Q: The target is a beta-ketoacyl synthase N-terminal domain-containing protein from Kribbella sandramycini: MIEVHDLIVLAEGRWPEPGDDVPPGVPGFIGSAFSPLAAAAAGRCLERTPEAAGATGIVLETAGDRDSATQVAELVAAGKRVGPLWFFQSVPNSIAGWIAARWDLRGPVVCVTDGGTDEAALLIGDGDADRVLIVQVEADQAFARIVTAGDEL

The starting design is a 92-residue minibinder: KRKKRVSLSFLKYLLAFVKSSGDDTESIAEFIEDLEELISSATEEDVDAEKFIEILRKFLSKPPETEFGRELSKVLSPILKMLETFPFINFV

A model of the two together, with the target as the first chain:
Amino acid sequence: MIEVHDLIVLAEGRWPEPGDDVPPGVPGFIGSAFSPLAAAAAGRCLERTPEAAGATGIVLETAGDRDSATQVAELVAAGKRVGPLWFFQSVPNSIAGWIAARWDLRGPVVCVTDGGTDEAALLIGDGDADRVLIVQVEADQAFARIVTAGDEL
Amino acid sequence: KRKKRVSLSFLKYLLAFVKSSGDDTESIAEFIEDLEELISSATEEDVDAEKFIEILRKFLSKPPETEFGRELSKVLSPILKMLETFPFINFV
């Protein structure tokens, strides 16, 4: 294994960028802006990325759609109905997996609350991925970078 | 080498959600029992996903009996697919 602590950024994308409004909807993700923001930033970044052979992983760095998850838990505790689709979209791995499927990312799918750059470096250094798409999702914006191992940068 | 992981908190969240449905059909009851056993056997904050994968396969192998069961299958199927498709995935 090679210890990787310098990463090269191959492309970036964010939502919003100047001129943007609401991100496009994502089929099956209707409860919050979390998943649409993640997908919009990821898609923009990947569209700017040169094609390459090898495995591309994804690291979703976020505190999560915690408001959705808390609401599901509160409704459950109160004995109120919550549909399974609402449960599914409240799990951050759901949008990470959707992005991976949509853009054919065949590497690892990892969600973390912080340290996404460090996690990406570990995945690349361990040989689990050649490149990693790092998606950072906040309340009203998302930022995506695709990174690979640097030489001496 | 990384293993597929599922957090104990995610399993507890899924269990509470399924229990809240009030669905008491045999397939749902078995799924609940299997989840409870997996959770009770955990010694760490996350578990090897292989036991969870087996639980999902068992549940999804049976025809759903209720609307909740059909809807649950529709969301558990992509979860199983993610666990089977990616070389490493963590559920949190």

How does it sit on the target?

A: Every structure and outcome here comes from computation, not measurement. The binder's first and fourth helices gather around a hydrophobic patch formed by target Pro84, Phe87, Phe88 and Val91. Its C-terminal strand pairs with the target strand at Val109 through backbone hydrogen bonds. Binder Arg2 forms salt bridges with target Glu119, Asp126 and Asp128.

Q: The first trial changes binder Tyr13 to Trp, in the first helix. What happens?

A: It is a predicted loss. Tyrosine lies against target Val72 and Phe87 and hydrogen-bonds to Ser90, whereas tryptophan keeps only Phe87. A new contact between binder Phe88 and target Leu123 apparently does not compensate.

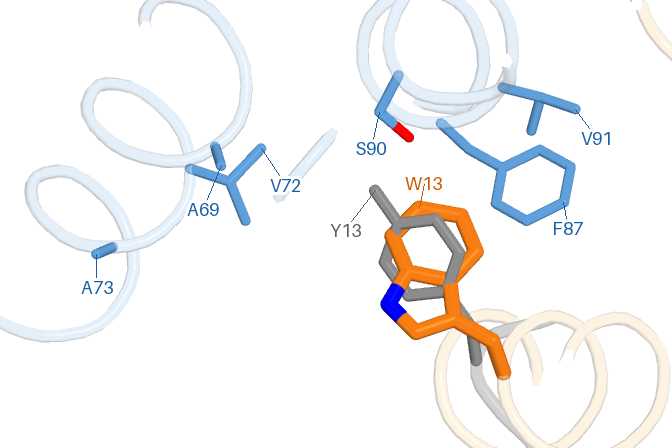
Binder Tyr13 to Trp, with the old side chain gray, the new one orange, and target residues including Val72, Phe87 and Ser90 blue. Here and below, any dashes link polar atoms that lie close in one sampled model; a bond that most other predictions lack is treated as absent in the text.

Q: And binder Tyr13 to Ala?

A: This is also expected to be a weaker binder. Alanine only grazes target Phe87 and reaches neither Val72 nor Ser90, so it probably gives up useful contacts with nothing in return.

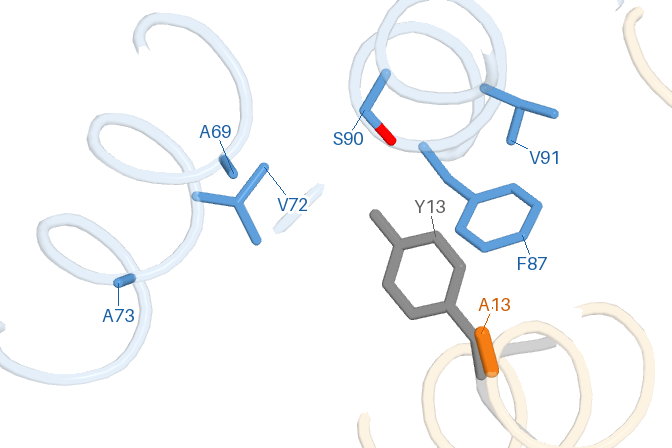
Binder Tyr13 to Ala, beside target Val72, Phe87 and Ser90.

Q: What about Tyr13 to Phe with Phe17 to Gly, in the same binder helix?

A: The predicted loss is large. The binder cannot be placed reliably, so its new contacts are unknown. Phenylalanine lacks the hydroxyl that bonded to target Ser90, while glycine removes a ring that covered target Val82, Gly83, Pro84 and Phe87, and may loosen the helix. Either substitution could contribute.

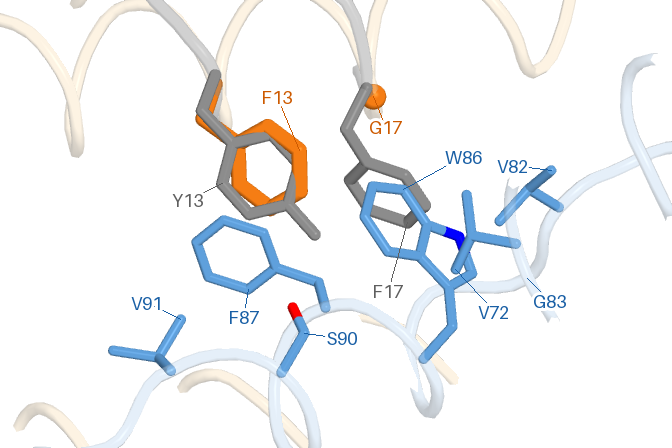
Binder Tyr13 to Phe and Phe17 to Gly, with target Val72, Val82, Phe87 and Ser90.

Q: How does Val92 to Leu fare, at the binder's C-terminus?

A: It brings a predicted loss. The backbone hydrogen bond to target Asn93 stays, leucine reaches target Cys111, and binder Phe88 picks up target Leu123. These added contacts do not explain the result.

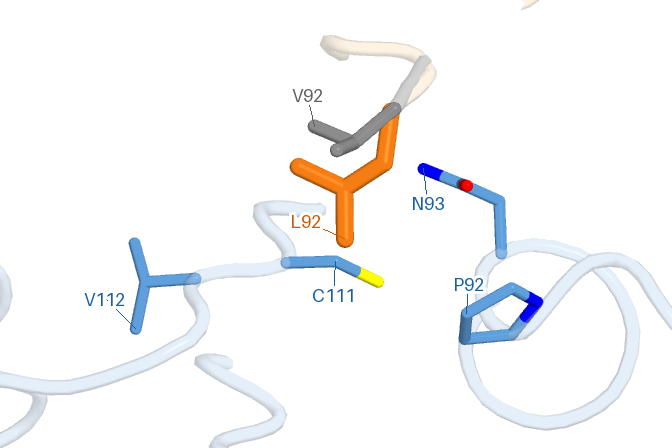
Binder Val92 to Leu, near target Pro92, Asn93 and Cys111.

Q: What comes of Phe88 to Trp with Ile89 to Arg, in the binder's C-terminal strand?

A: A weaker binder is expected. Trp88 shifts from target Pro108 and Val110 to Asn93 and Val109, and Arg89 leaves target Val109 for Val110 and a salt bridge with Asp128. Binder residues 88 and 90 both lose their backbone bonds to target Val109. Disrupted strand pairing is a plausible cause, though neither substitution is isolated.

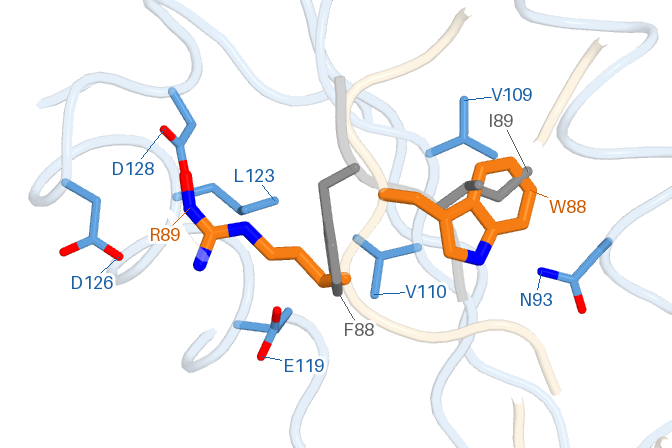
Binder Phe88 to Trp and Ile89 to Arg, with target Asn93, Val109, Val110 and Asp128.

Q: And binder Phe91 to Ile, further along that strand?

A: That gives a predicted gain and becomes the best design so far. Isoleucine keeps the contact with target Asn93 but gives up Val91, while binder Met82 now also reaches target Asn93. A smaller, beta-branched side chain may suit the strand and let its neighbours settle.

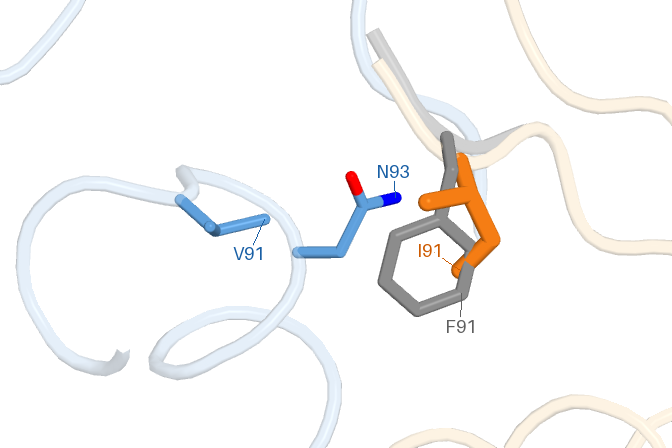
Binder Phe91 to Ile, beside target Val91 and Asn93.

Q: With Ile91 in place, what do binder Tyr13 to Arg and Pro78 to Lys do?

A: The result is expected to be a stronger binder, and both are carried forward. Arg13 only brushes target Phe87 and Val91, so the tyrosine's contacts are dispensable in this combination. In the fourth helix, Lys78 rests on target Phe88 as proline did, and binder Met82 trades target Gly97 for Phe88. Removing a helical proline may outweigh the contacts lost at position 13, but the effects cannot be separated.

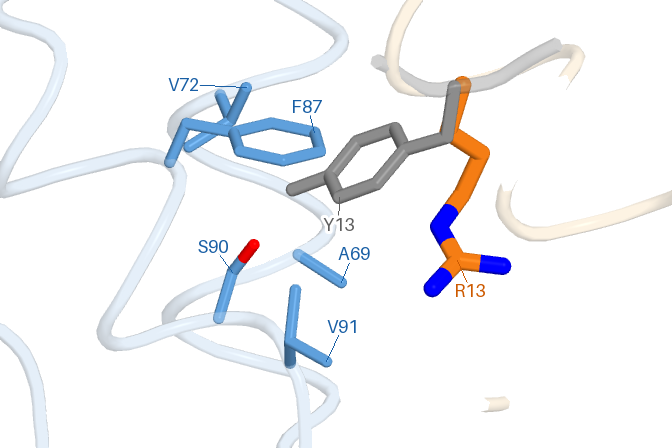
Binder Tyr13 to Arg, with target Val72, Phe87, Ser90 and Val91.

Q: What about Phe10 to Trp, in the binder's first helix?

A: It causes a large predicted loss. Either ring touches target Phe87 and Val91. Elsewhere, binder Leu72 gains target Pro84, but binder Ser20, Pro87 and Val92 lose target Val76, Pro108 and Pro92, respectively. The bulkier ring may shift how the whole binder sits.

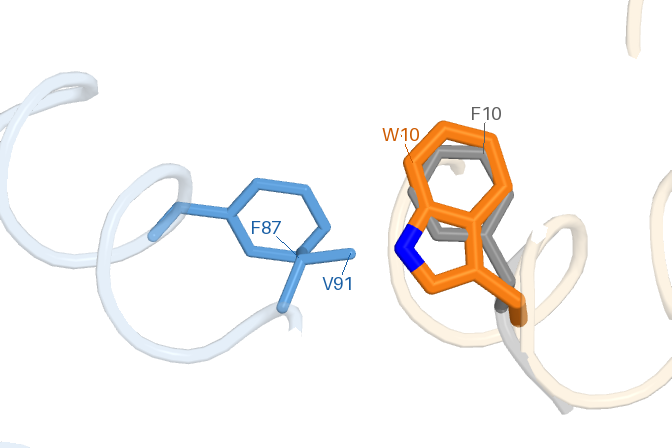
Binder Phe10 to Trp, beside target Phe87 and Val91.

Q: How do binder Phe17 to Met and Phe88 to Tyr fare together?

A: They yield a predicted gain and join the best design so far. Met17 keeps target Pro84 and Phe87 while releasing Val82 and Gly83. Tyr88 preserves the contacts with target Pro108 and Val110 and the backbone pairing with Val109. Flexible methionine might fit better, or tyrosine might suit a partly exposed site, but the contacts do not settle it.

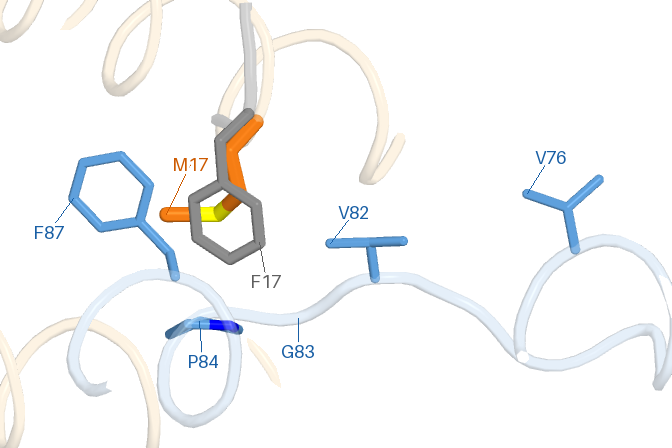
Binder Phe17 to Met, near target Val82, Gly83, Pro84 and Phe87.

Q: And binder Leu14 to Tyr, in the first helix, with Ile91 to Met?

A: This is expected to be a much weaker binder. Position 14 still meets target Phe87 and position 91 target Asn93, but binder Phe10 loses target Phe87 and binder Val92 loses target Pro92. Tyrosine may crowd its neighbour, or methionine may support the strand less well.

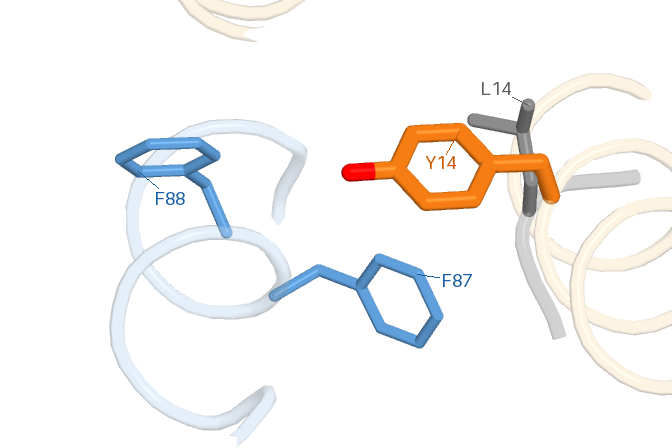
Binder Leu14 to Tyr, beside target Phe87 and Phe88.

Q: What follows from Glu26 to Pro and Lys74 to Glu, in the binder's second and fourth helices?

A: Predicted binding is about the same, so neither is kept. Position 26 makes no lasting target contact either way. Glu74 newly skims target Leu85, and binder Ser20 gains a hydrogen bond to the backbone of target Val82, without evident benefit.

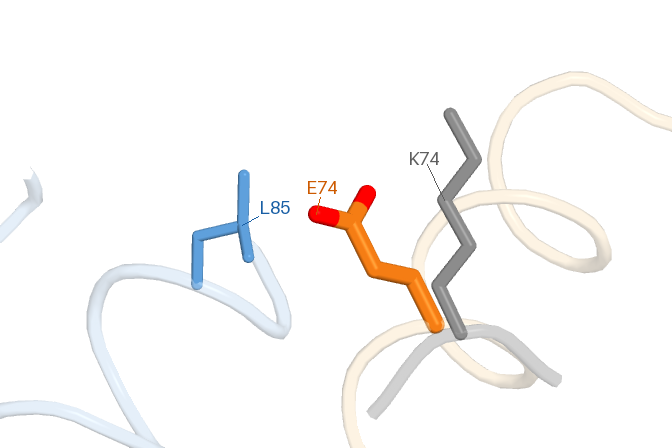
Binder Lys74 to Glu, near target Leu85.

Q: What about Glu44 to Ser, in a binder loop?

A: There is no appreciable predicted change, and Glu44 stays. Neither side chain engages the target steadily, which probably explains it.

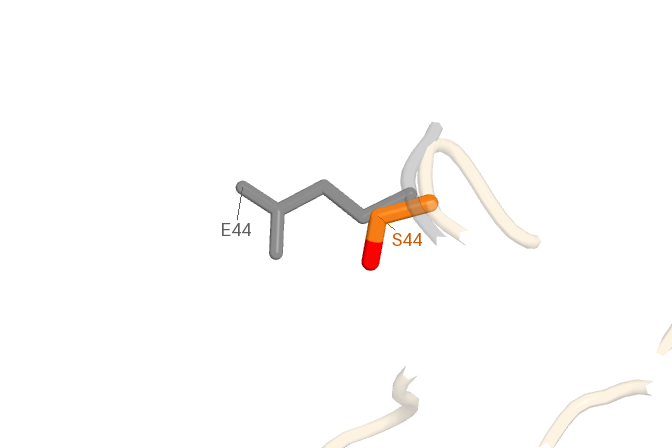
Binder Glu44 to Ser, with no target residue close enough to show.

Q: And binder Phe10 to Tyr with Arg13 to Ile?

A: The pair produces a large predicted loss. Tyr10 retains target Phe87 and Val91, Ile13 settles against Phe87, and binder Ala16 gains target Val76. However, binder Met82 loses target Asn93 and binder Val92 loses target Pro92. As with tryptophan, position 10 may tolerate extra bulk or polarity poorly, although Ile13 could also be responsible.

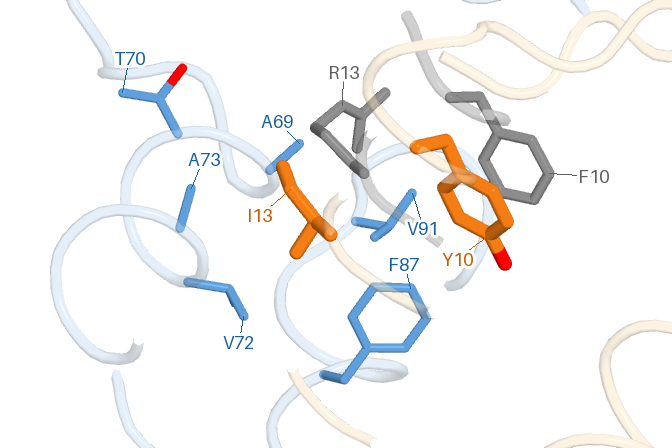
Binder Phe10 to Tyr and Arg13 to Ile, with target Val72, Phe87 and Val91.

Q: How does Arg57 to Lys fare, in the binder's third helix?

A: It is expected to bind about equally well and is not adopted. Both residues are positive, and neither holds a target contact. The bond from binder Ser20 to target Val82 appears again.

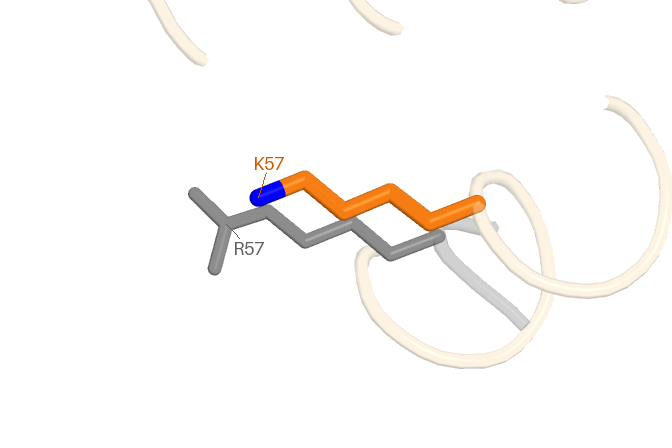
Binder Arg57 to Lys, with no target residue nearby.

Q: What does Glu45 to Pro do, in a binder loop?

A: The prediction is essentially unchanged, so Glu45 remains. Neither residue has a stable contact with the target, and the loop seems to tolerate proline.

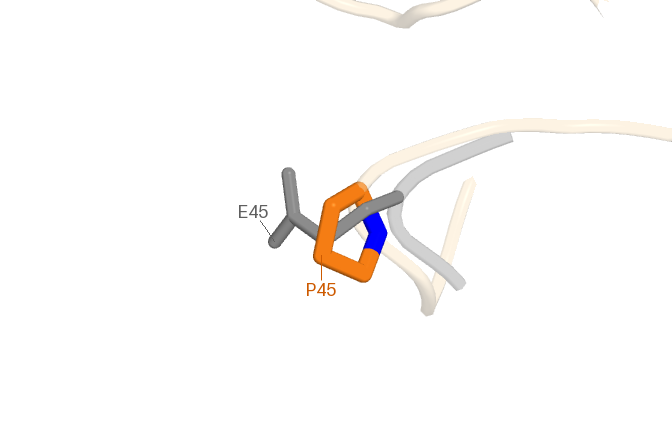
Binder Glu45 to Pro, with no target residue in view.

Q: And Lys1 to Ser at the binder's N-terminus, with Lys58 to Glu in its third helix?

A: Neither a gain nor a loss is predicted, and the pair is not kept. Both positions lack steady target contacts before and after, so their charges probably matter little here.

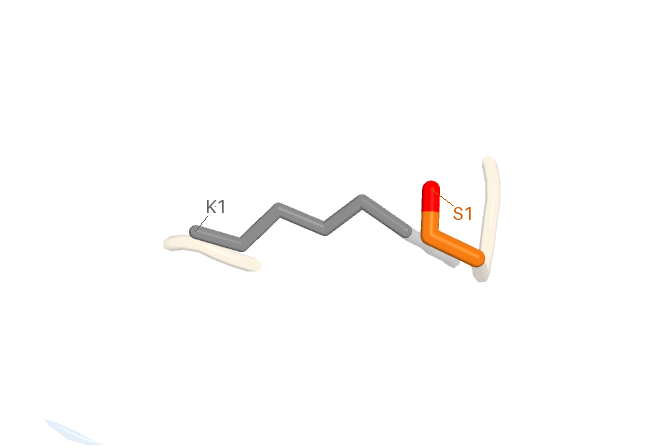
Binder Lys1 to Ser, with no target residue close enough to show.

Q: Which design is best overall?

A: It carries Tyr13 to Arg, Phe17 to Met, Pro78 to Lys, Phe88 to Tyr and Phe91 to Ile. Its interface is confidently modelled, and it is expected to be a much stronger binder than the start. Its sequence is: KRKKRVSLSFLKRLLAMVKSSGDDTESIAEFIEDLEELISSATEEDVDAEKFIEILRKFLSKPPETEFGRELSKVLSKILKMLETFPYINIV

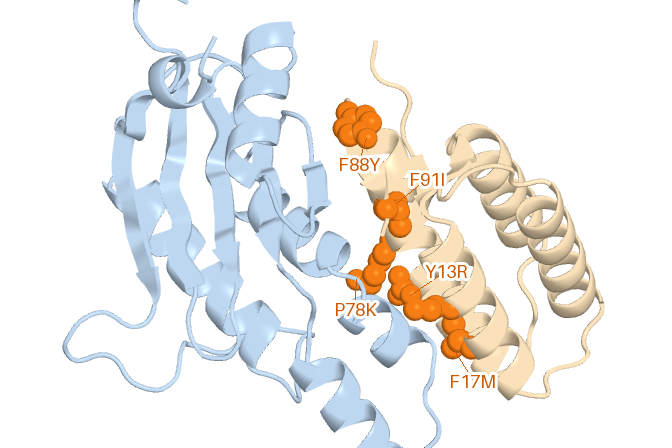
The final complex, with the target pale blue, the binder pale orange and side chains that differ from the start as orange spheres.

Q: What does this target want from a binder?

A: The predictions favor hydrophobic cover of the right size over target Pro84, Phe87, Phe88 and Val91. Binder Phe10, Leu14 and Met17 supply it from one helix, and Phe68, Leu72, Val75, Ile79 and Met82 from another. Binder Lys78 and Arg13 are favored as a pair, as are Met17 and Tyr88.

They also favor a strand whose residues 88 and 90 pair with target Val109, with Phe or Tyr at binder position 88 and compact, branched side chains at 89, 91 and 92. Binder Arg2 keeps a positive charge beside target Asp126 and Asp128, though no trial varies it.

On the binder, the predictions argue against Trp10, Leu92, and Trp13 or Ala13 alone. Gly17, Tyr10, Tyr14 with Met91, and Trp88 with Arg89 also look unfavorable, but only on the evidence of paired substitutions. Changes away from the interface make little predicted difference, and an added contact does not by itself mean a predicted gain.